# Swapping residues in an antibody against a Clostridium HTH protein

The target is an HTH cro/C1-type domain-containing protein from Clostridium: MNDLECSEFCKIIKCMKKTLWLWEFDRIIPHPNSIKKICDNFNVKLEYFDYYYKWYFSDYEKAFLKWKNKNNFSYEECALILNTYASTLSSFVHKKYKPSYEFYMKLKENGIIQN

The starting antibody Fv, with its heavy chain (HC) and light chain (LC) each numbered sequentially: VH: EVQLQQSGPELVKPGASVKMSCKASGYTFTKYLMHWVKQKPGQGLEWIGYIVPVKGYTKYNEKFKGKATLTSDKSSSTAYMELSSLTSEDSAVYYCARNHSFDYWGQGTLVTVSA VL: DIVMTQSPATLSVTPGDRVSLSCRASQSVSSSLHWYRQKSHESPRLLIKYASTLESGIPSRFSGSGSGSDFTLSINSVEPEDVGVYYCQNSGGYPYTFGSGTKLEIK

The predicted pose of the binder on its target:
Amino acid sequence: MNDLECSEFCKIIKCMKKTLWLWEFDRIIPHPNSIKKICDNFNVKLEYFDYYYKWYFSDYEKAFLKWKNKNNFSYEECALILNTYASTLSSFVHKKYKPSYEFYMKLKENGIIQN
Amino acid sequence: EVQLQQSGPELVKPGASVKMSCKASGYTFTKYLMHWVKQKPGQGLEWIGYIVPVKGYTKYNEKFKGKATLTSDKSSSTAYMELSSLTSEDSAVYYCARNHSFDYWGQGTLVTVSA
Amino acid sequence: DIVMTQSPATLSVTPGDRVSLSCRASQSVSSSLHWYRQKSHESPRLLIKYASTLESGIPSRFSGSGSGSDFTLSINSVEPEDVGVYYCQNSGGYPYTFGSGTKLEIK
């Protein structure tokens, strides 16, 4: 990718960042795989768009488990605090599904994940 | 029928402490968070904090750390709030409220701090 | 802290009117936004939870919409018993915060 195309792509990335911000307020969040493709193609860090994307592709369960163990909480107690189900947390820890932005926000808002 | 019955009104002098209660009935006390909310006369609502009755874990609004202390008694299904070092700014109605969405509220405890 | 801004501060209406109350958050709370009505000398009562879910026992004339930072409570035909102060409340971030309220009056 040459310098002229880079300038054009930087404008596109900034537009996408603004669109992502609008989609967050409208509850339409681009899928992390799509963001990763853009980041890989344009050599842009995932956290430029939102820290959620960096976290999504990390060992995302570690912060939750550290918090759970520090407080000696059961899964049921964690579910109560996070306003979710113990089965959802178990599935999350065992990576049976990838976490949503809404679930990421629950962790962030409780101080479990820091940007 | 879910009910939150709060203790009666308190008239207290500046510098004193007061402890009020919120007795829960009609549900399993340990399965829900208990929140506390302040409302000064003719004014809006301020969140104080919550307690997780099963383990006594608390989370406070930073504004109320050192002012409010939340405790609970599982055997009597009662949550407590103690306010210390009272000033005229503490004169308010104090509510307990259940769950993250505050689906049930107590009737309120009026605290009047008067010289 | 997430600031919840409600407008208008006071709304004077005639029974049967359709009204909308606005609540704006200073940052996204996703759908973790609840609406309460407080009648004079009473505790608040939950009307709408999680932006749009009608609480059991609340009349269907009440509805909620919005997500992220802009939320609306609608009453499609105001009744005299709807008089009171309406609060929105953030539970999407700590501390939980309330708007300053919208007072609904009958002309």

All structures and effects on binding are computed, not measured, and reflect how a structure prediction model rates the interface.

## HC V54A

Problem: HC V54, in CDR-H2, rests against target E77. What happens when it shrinks to alanine?

Solution: The design scores level with the start, which remains the running best. Alanine only grazes E77, so valine's extra packing probably adds little.

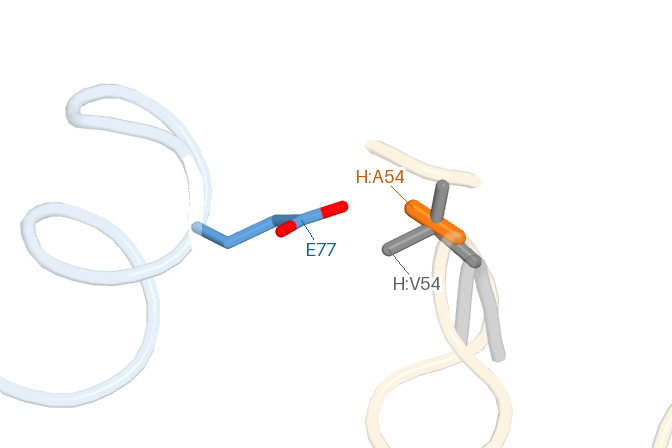
HC V54A beside target E77, with the old side chain gray, the new one orange and the target blue. The close-ups each come from a single predicted structure, whose polar contacts are dashed; only those that persist from model to model count as bonds in the text.

## HC K55T

Problem: Neighboring HC K55 lies against target E77 and forms a salt bridge with it. How does threonine compare?

Solution: It makes a poorer predicted binder and is dropped. The model cannot place it reliably, but a short, neutral side chain cannot form the salt bridge, which likely explains the cost.

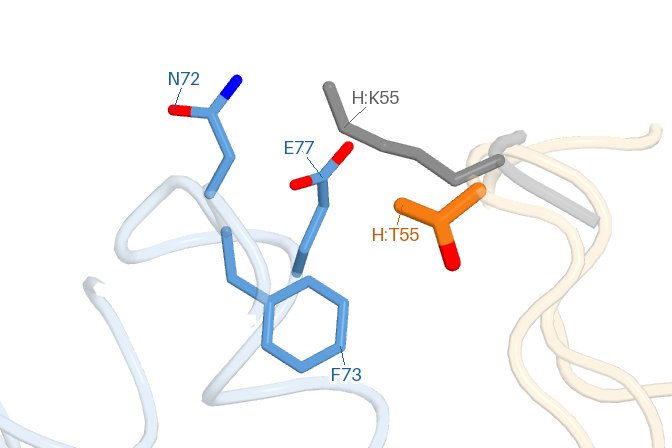
HC K55T with target N72, F73 and E77.

## LC G92Q

Problem: LC G92, in CDR-L3, just brushes target E109. What does a glutamine side chain do here?

Solution: Predicted binding holds steady, and the swap is not kept. Glutamine skims target M105 and E109, while HC Y57 gains contact with target N71. These additions seem too marginal to matter.

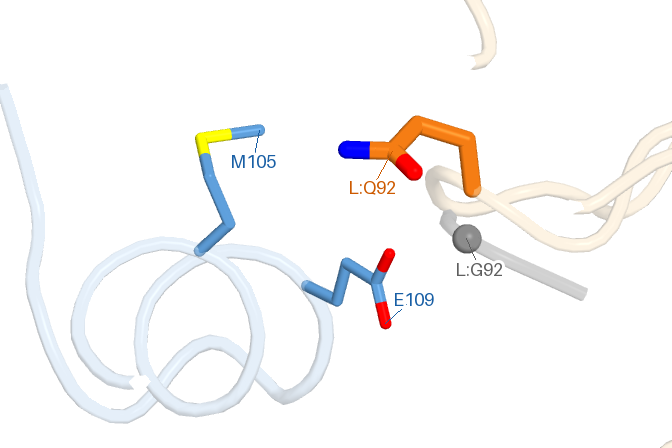
LC G92Q with target M105 and E109.

## HC K55A/H100Y

Problem: HC K55 pairs with target E77. HC H100, in CDR-H3, hydrogen-bonds to the backbone of target L80 and leans on target N83. What if they become alanine and tyrosine?

Solution: A large predicted loss follows, and neither swap stays. Neither new residue has a trustworthy position. Removing the charge and disturbing the hydrogen bond could both contribute, in shares this design cannot separate.

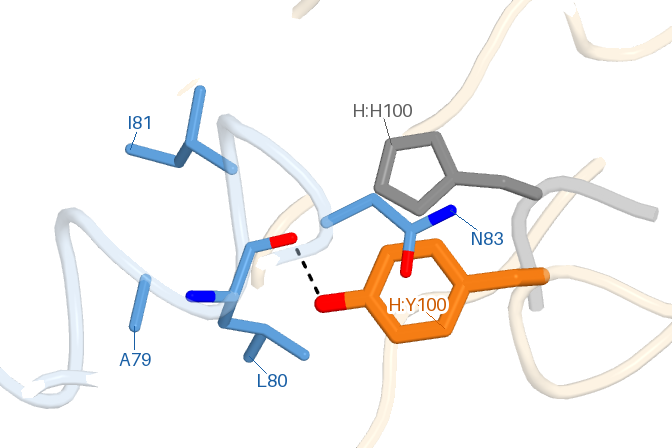
HC H100Y with target A79, L80, I81 and N83.

## HC K31W/V52W

Problem: HC K31, in CDR-H1, hardly reaches target L80, while HC V52, in CDR-H2, sits against target I81. How do two tryptophans fare?

Solution: The design scores far below the running best and is discarded. Both rings have uncertain placements. Crowding is plausible, but neither swap can be blamed alone.

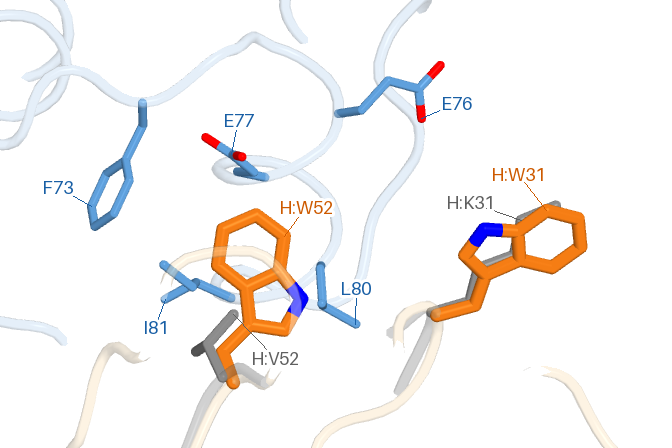
HC K31W/V52W laid onto the earlier design's pose, with target F73, E76, E77, L80 and I81.

## HC Y57L

Problem: HC Y57, in CDR-H2, lies across target F73 and I81. What does leucine do against this hydrophobic pair?

Solution: The modelled interaction gets weaker, so tyrosine stays. Leucine's contacts are unresolved, though a broad aromatic ring probably covers these residues better than a shorter, branched chain.

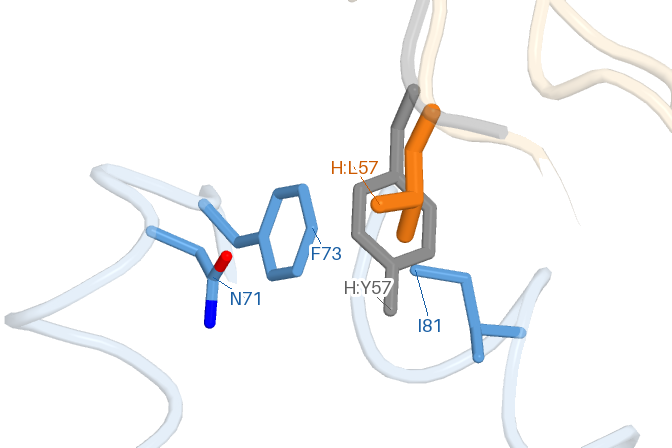
HC Y57L with target N71, F73 and I81.

## HC H100W/LC S31D

Problem: HC H100 contacts target N83 and the L80 backbone, and LC S31, in CDR-L1, grazes target R27. What follows from tryptophan and aspartate, respectively?

Solution: The design scores about even with the running best, which stands. Tryptophan keeps both histidine contacts, perhaps because it also has a ring NH. LC Y96 and the LC Y94 backbone gain hydrogen bonds to target E109, but the aspartate sits near negatively charged target E102. Attraction and repulsion may cancel.

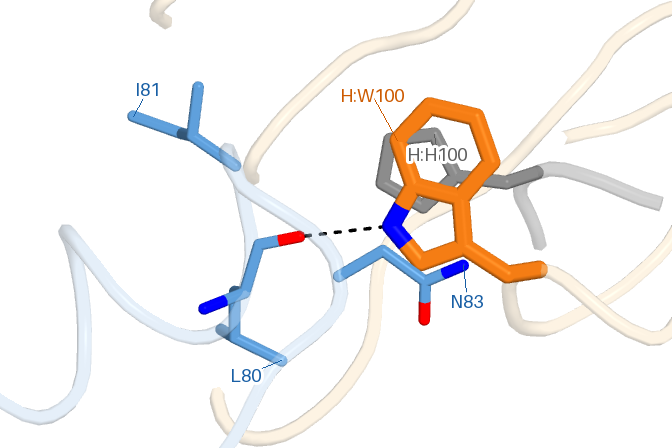
HC H100W with target L80, I81 and N83.

## HC H100M

Problem: Suppose flexible methionine takes the place of HC H100 against target L80 and N83. What changes?

Solution: This design is expected to be a much weaker binder and is set aside. No dependable pose emerges. Methionine's side chain cannot donate a hydrogen bond, suggesting that packing alone is insufficient here.

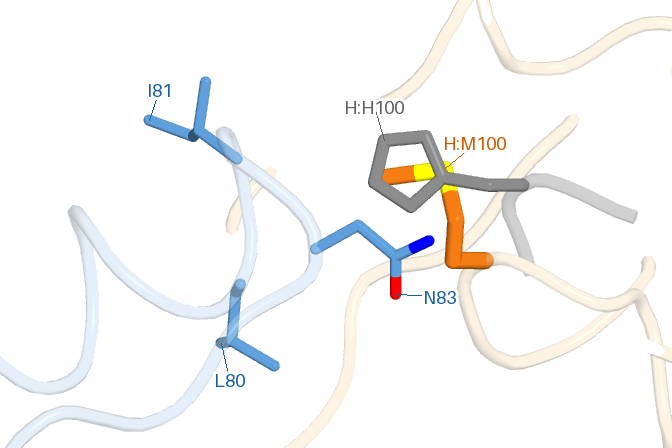
HC H100M with target L80, I81 and N83.

## LC Y50A

Problem: LC Y50, in CDR-L2, hydrogen-bonds to target N83. What is the effect of trimming it to alanine?

Solution: The prediction hardly moves, and the running best is unchanged. Alanine makes no lasting contact, so the bond appears dispensable, possibly because water can satisfy N83 about as well.

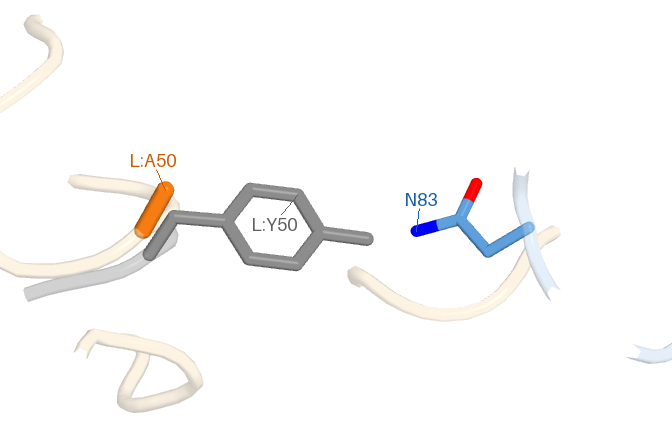
LC Y50A with target N83.

## HC T58V/LC G93S

Problem: HC T58, in CDR-H2, has no stable contact with the target, and LC G93, in CDR-L3, skims target E109. Where do valine and serine, respectively, leave the design?

Solution: There is no clear predicted gain or loss, and the pair is not adopted. Valine still makes no steady contact. Serine settles against E109, apparently adding little.

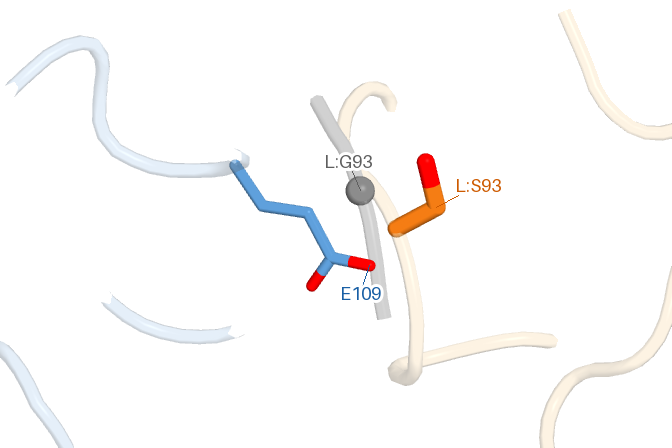
LC G93S with target E109.

## HC H100E

Problem: How does negatively charged glutamate fare in place of HC H100, beside target N83 and the L80 backbone?

Solution: The modelled interaction gets much weaker, and histidine stays. Glutamate's position is uncertain. If histidine donates its hydrogen bond to the backbone carbonyl, a carboxylate could not do the same and would likely be repelled.

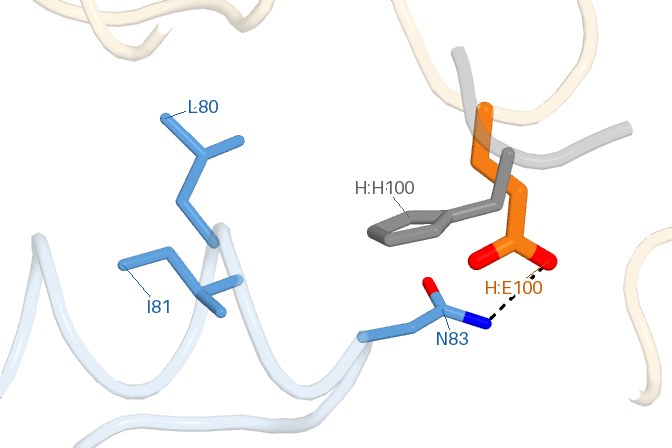
HC H100E with target L80, I81 and N83.

## LC S31N

Problem: LC S31 makes only glancing contact with target R27. Does the larger, still neutral asparagine change anything?

Solution: It gives a comparable predicted binder and is not carried forward. Asparagine brushes target E102 instead, seemingly trading one faint contact for another.

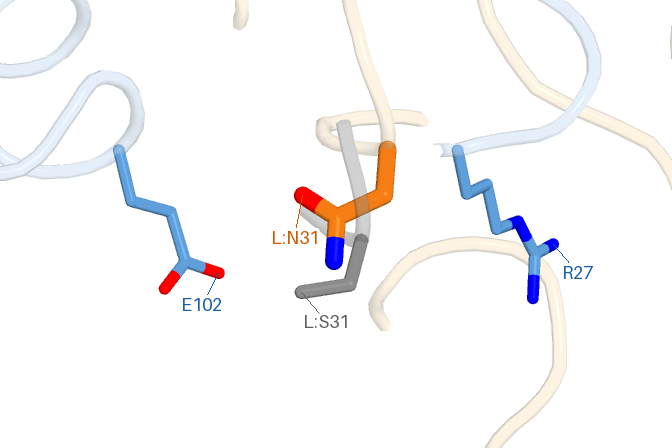
LC S31N with target R27 and E102.

## HC H100D

Problem: Aspartate is shorter than glutamate. What happens when it replaces HC H100 at target L80 and N83?

Solution: The design scores below the running best and is dropped. The model settles on no clear placement. Like glutamate and methionine, aspartate lacks the side-chain donor this site seems to prefer.

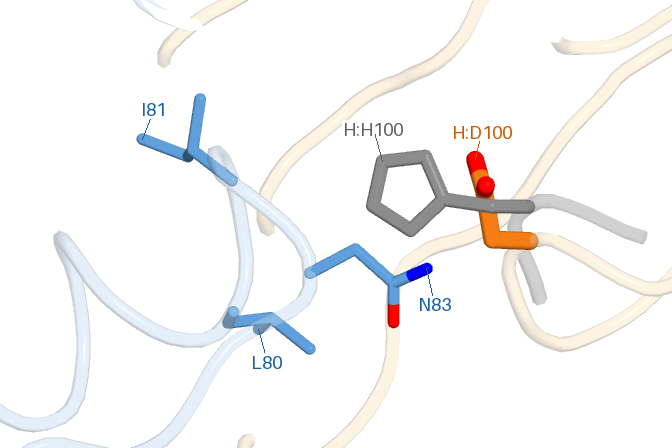
HC H100D with target L80, I81 and N83.

## LC S32N/G92M

Problem: LC S32, in CDR-L1, has no consistent target partner, and LC G92 only brushes target E109. What do asparagine and methionine do together?

Solution: They bring a predicted gain, and this design becomes the running best. LC N32 hydrogen-bonds to target E102, LC M92 nestles against target M105, and the LC Y94 backbone gains a hydrogen bond to E109. Polar and hydrophobic contacts along one target helix probably reinforce each other, though neither swap can be credited alone.

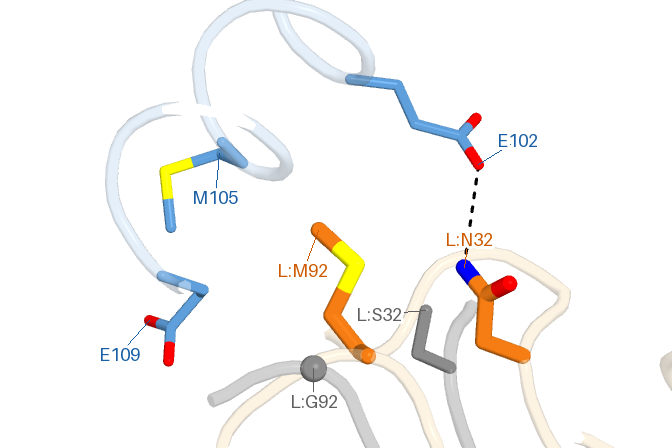
LC S32N/G92M with target E102, M105 and E109.

## HC V52F

Problem: HC V52 rests on target I81. With the two LC swaps in place, what does phenylalanine do here?

Solution: The result is a predicted loss, so valine stays. The ring reaches target F73, E77, L80 and I81, but HC L33 loses its packing against L80, HC K55 against E77, and LC Y94 against target E109. The extra bulk likely props the surfaces apart, which would also fit the earlier design with tryptophan here.

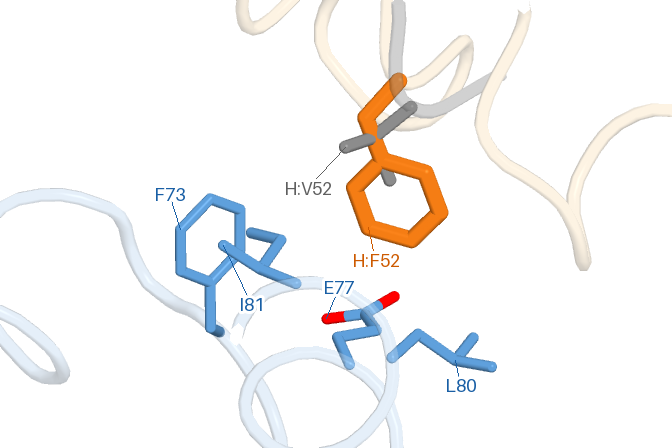
HC V52F with target F73, E77, L80 and I81.

## LC S30F

Problem: LC S30, in CDR-L1, hydrogen-bonds to target R27 in the starting design but only grazes target E102 in the running best. What does phenylalanine do here?

Solution: The design is a better predicted binder and takes over as the running best. The ring lies against target R27, Y101, E102 and M105. LC M92 also reaches target K106, while HC K55 gives up a contact with target F73. The ring probably covers surface that serine leaves open, with little disturbance elsewhere.

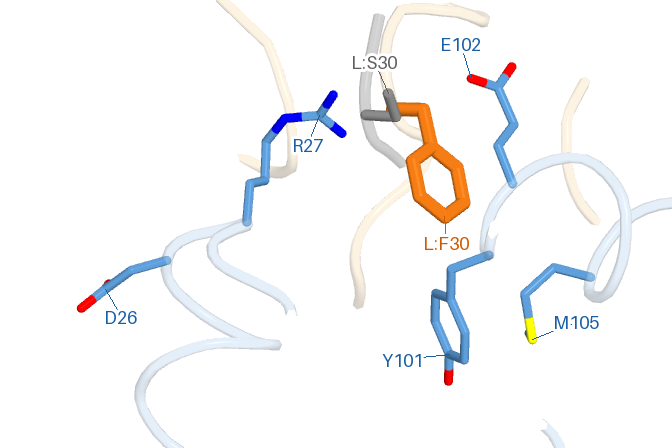
LC S30F with target D26, R27, Y101, E102 and M105.

## LC S30F/S32N/G92M and what this target wants

The best design overall carries LC S30F/S32N/G92M with an unchanged HC. Its interface is confidently modelled, and it is expected to be a far stronger binder than the start.

Its sequence: VH: EVQLQQSGPELVKPGASVKMSCKASGYTFTKYLMHWVKQKPGQGLEWIGYIVPVKGYTKYNEKFKGKATLTSDKSSSTAYMELSSLTSEDSAVYYCARNHSFDYWGQGTLVTVSA VL: DIVMTQSPATLSVTPGDRVSLSCRASQSVFSNLHWYRQKSHESPRLLIKYASTLESGIPSRFSGSGSGSDFTLSINSVEPEDVGVYYCQNSMGYPYTFGSGTKLEIK

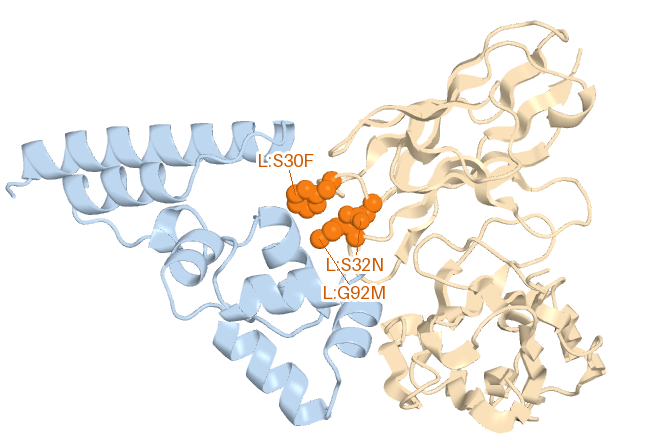
The whole final complex, with the target pale blue, the binder pale orange and the side chains that differ from the start as orange spheres.

On the HC, the predictions favor a positive charge at 55 for target E77, an aromatic ring at 57 over target F73 and I81, and a compact hydrophobic residue at 52 against I81. At HC 100 they appear to favor a ring NH for the target L80 backbone: histidine, or possibly tryptophan, which is tested only alongside another swap.

On the LC, they favor engaging the target helix that bears Y101, E102, M105 and K106, using an aromatic ring at 30 and the combination of a neutral hydrogen-bonding residue at 32 with a flexible hydrophobic one at 92. HC 54 and LC 50 each tolerate alanine, so not every modelled contact is essential.

The predictions argue against bulk at HC 52, losing the charge at HC 55 or the ring at HC 57, and methionine or acidic residues at HC 100. A larger side chain seems to help only where it adds contact while leaving the main existing interactions in place.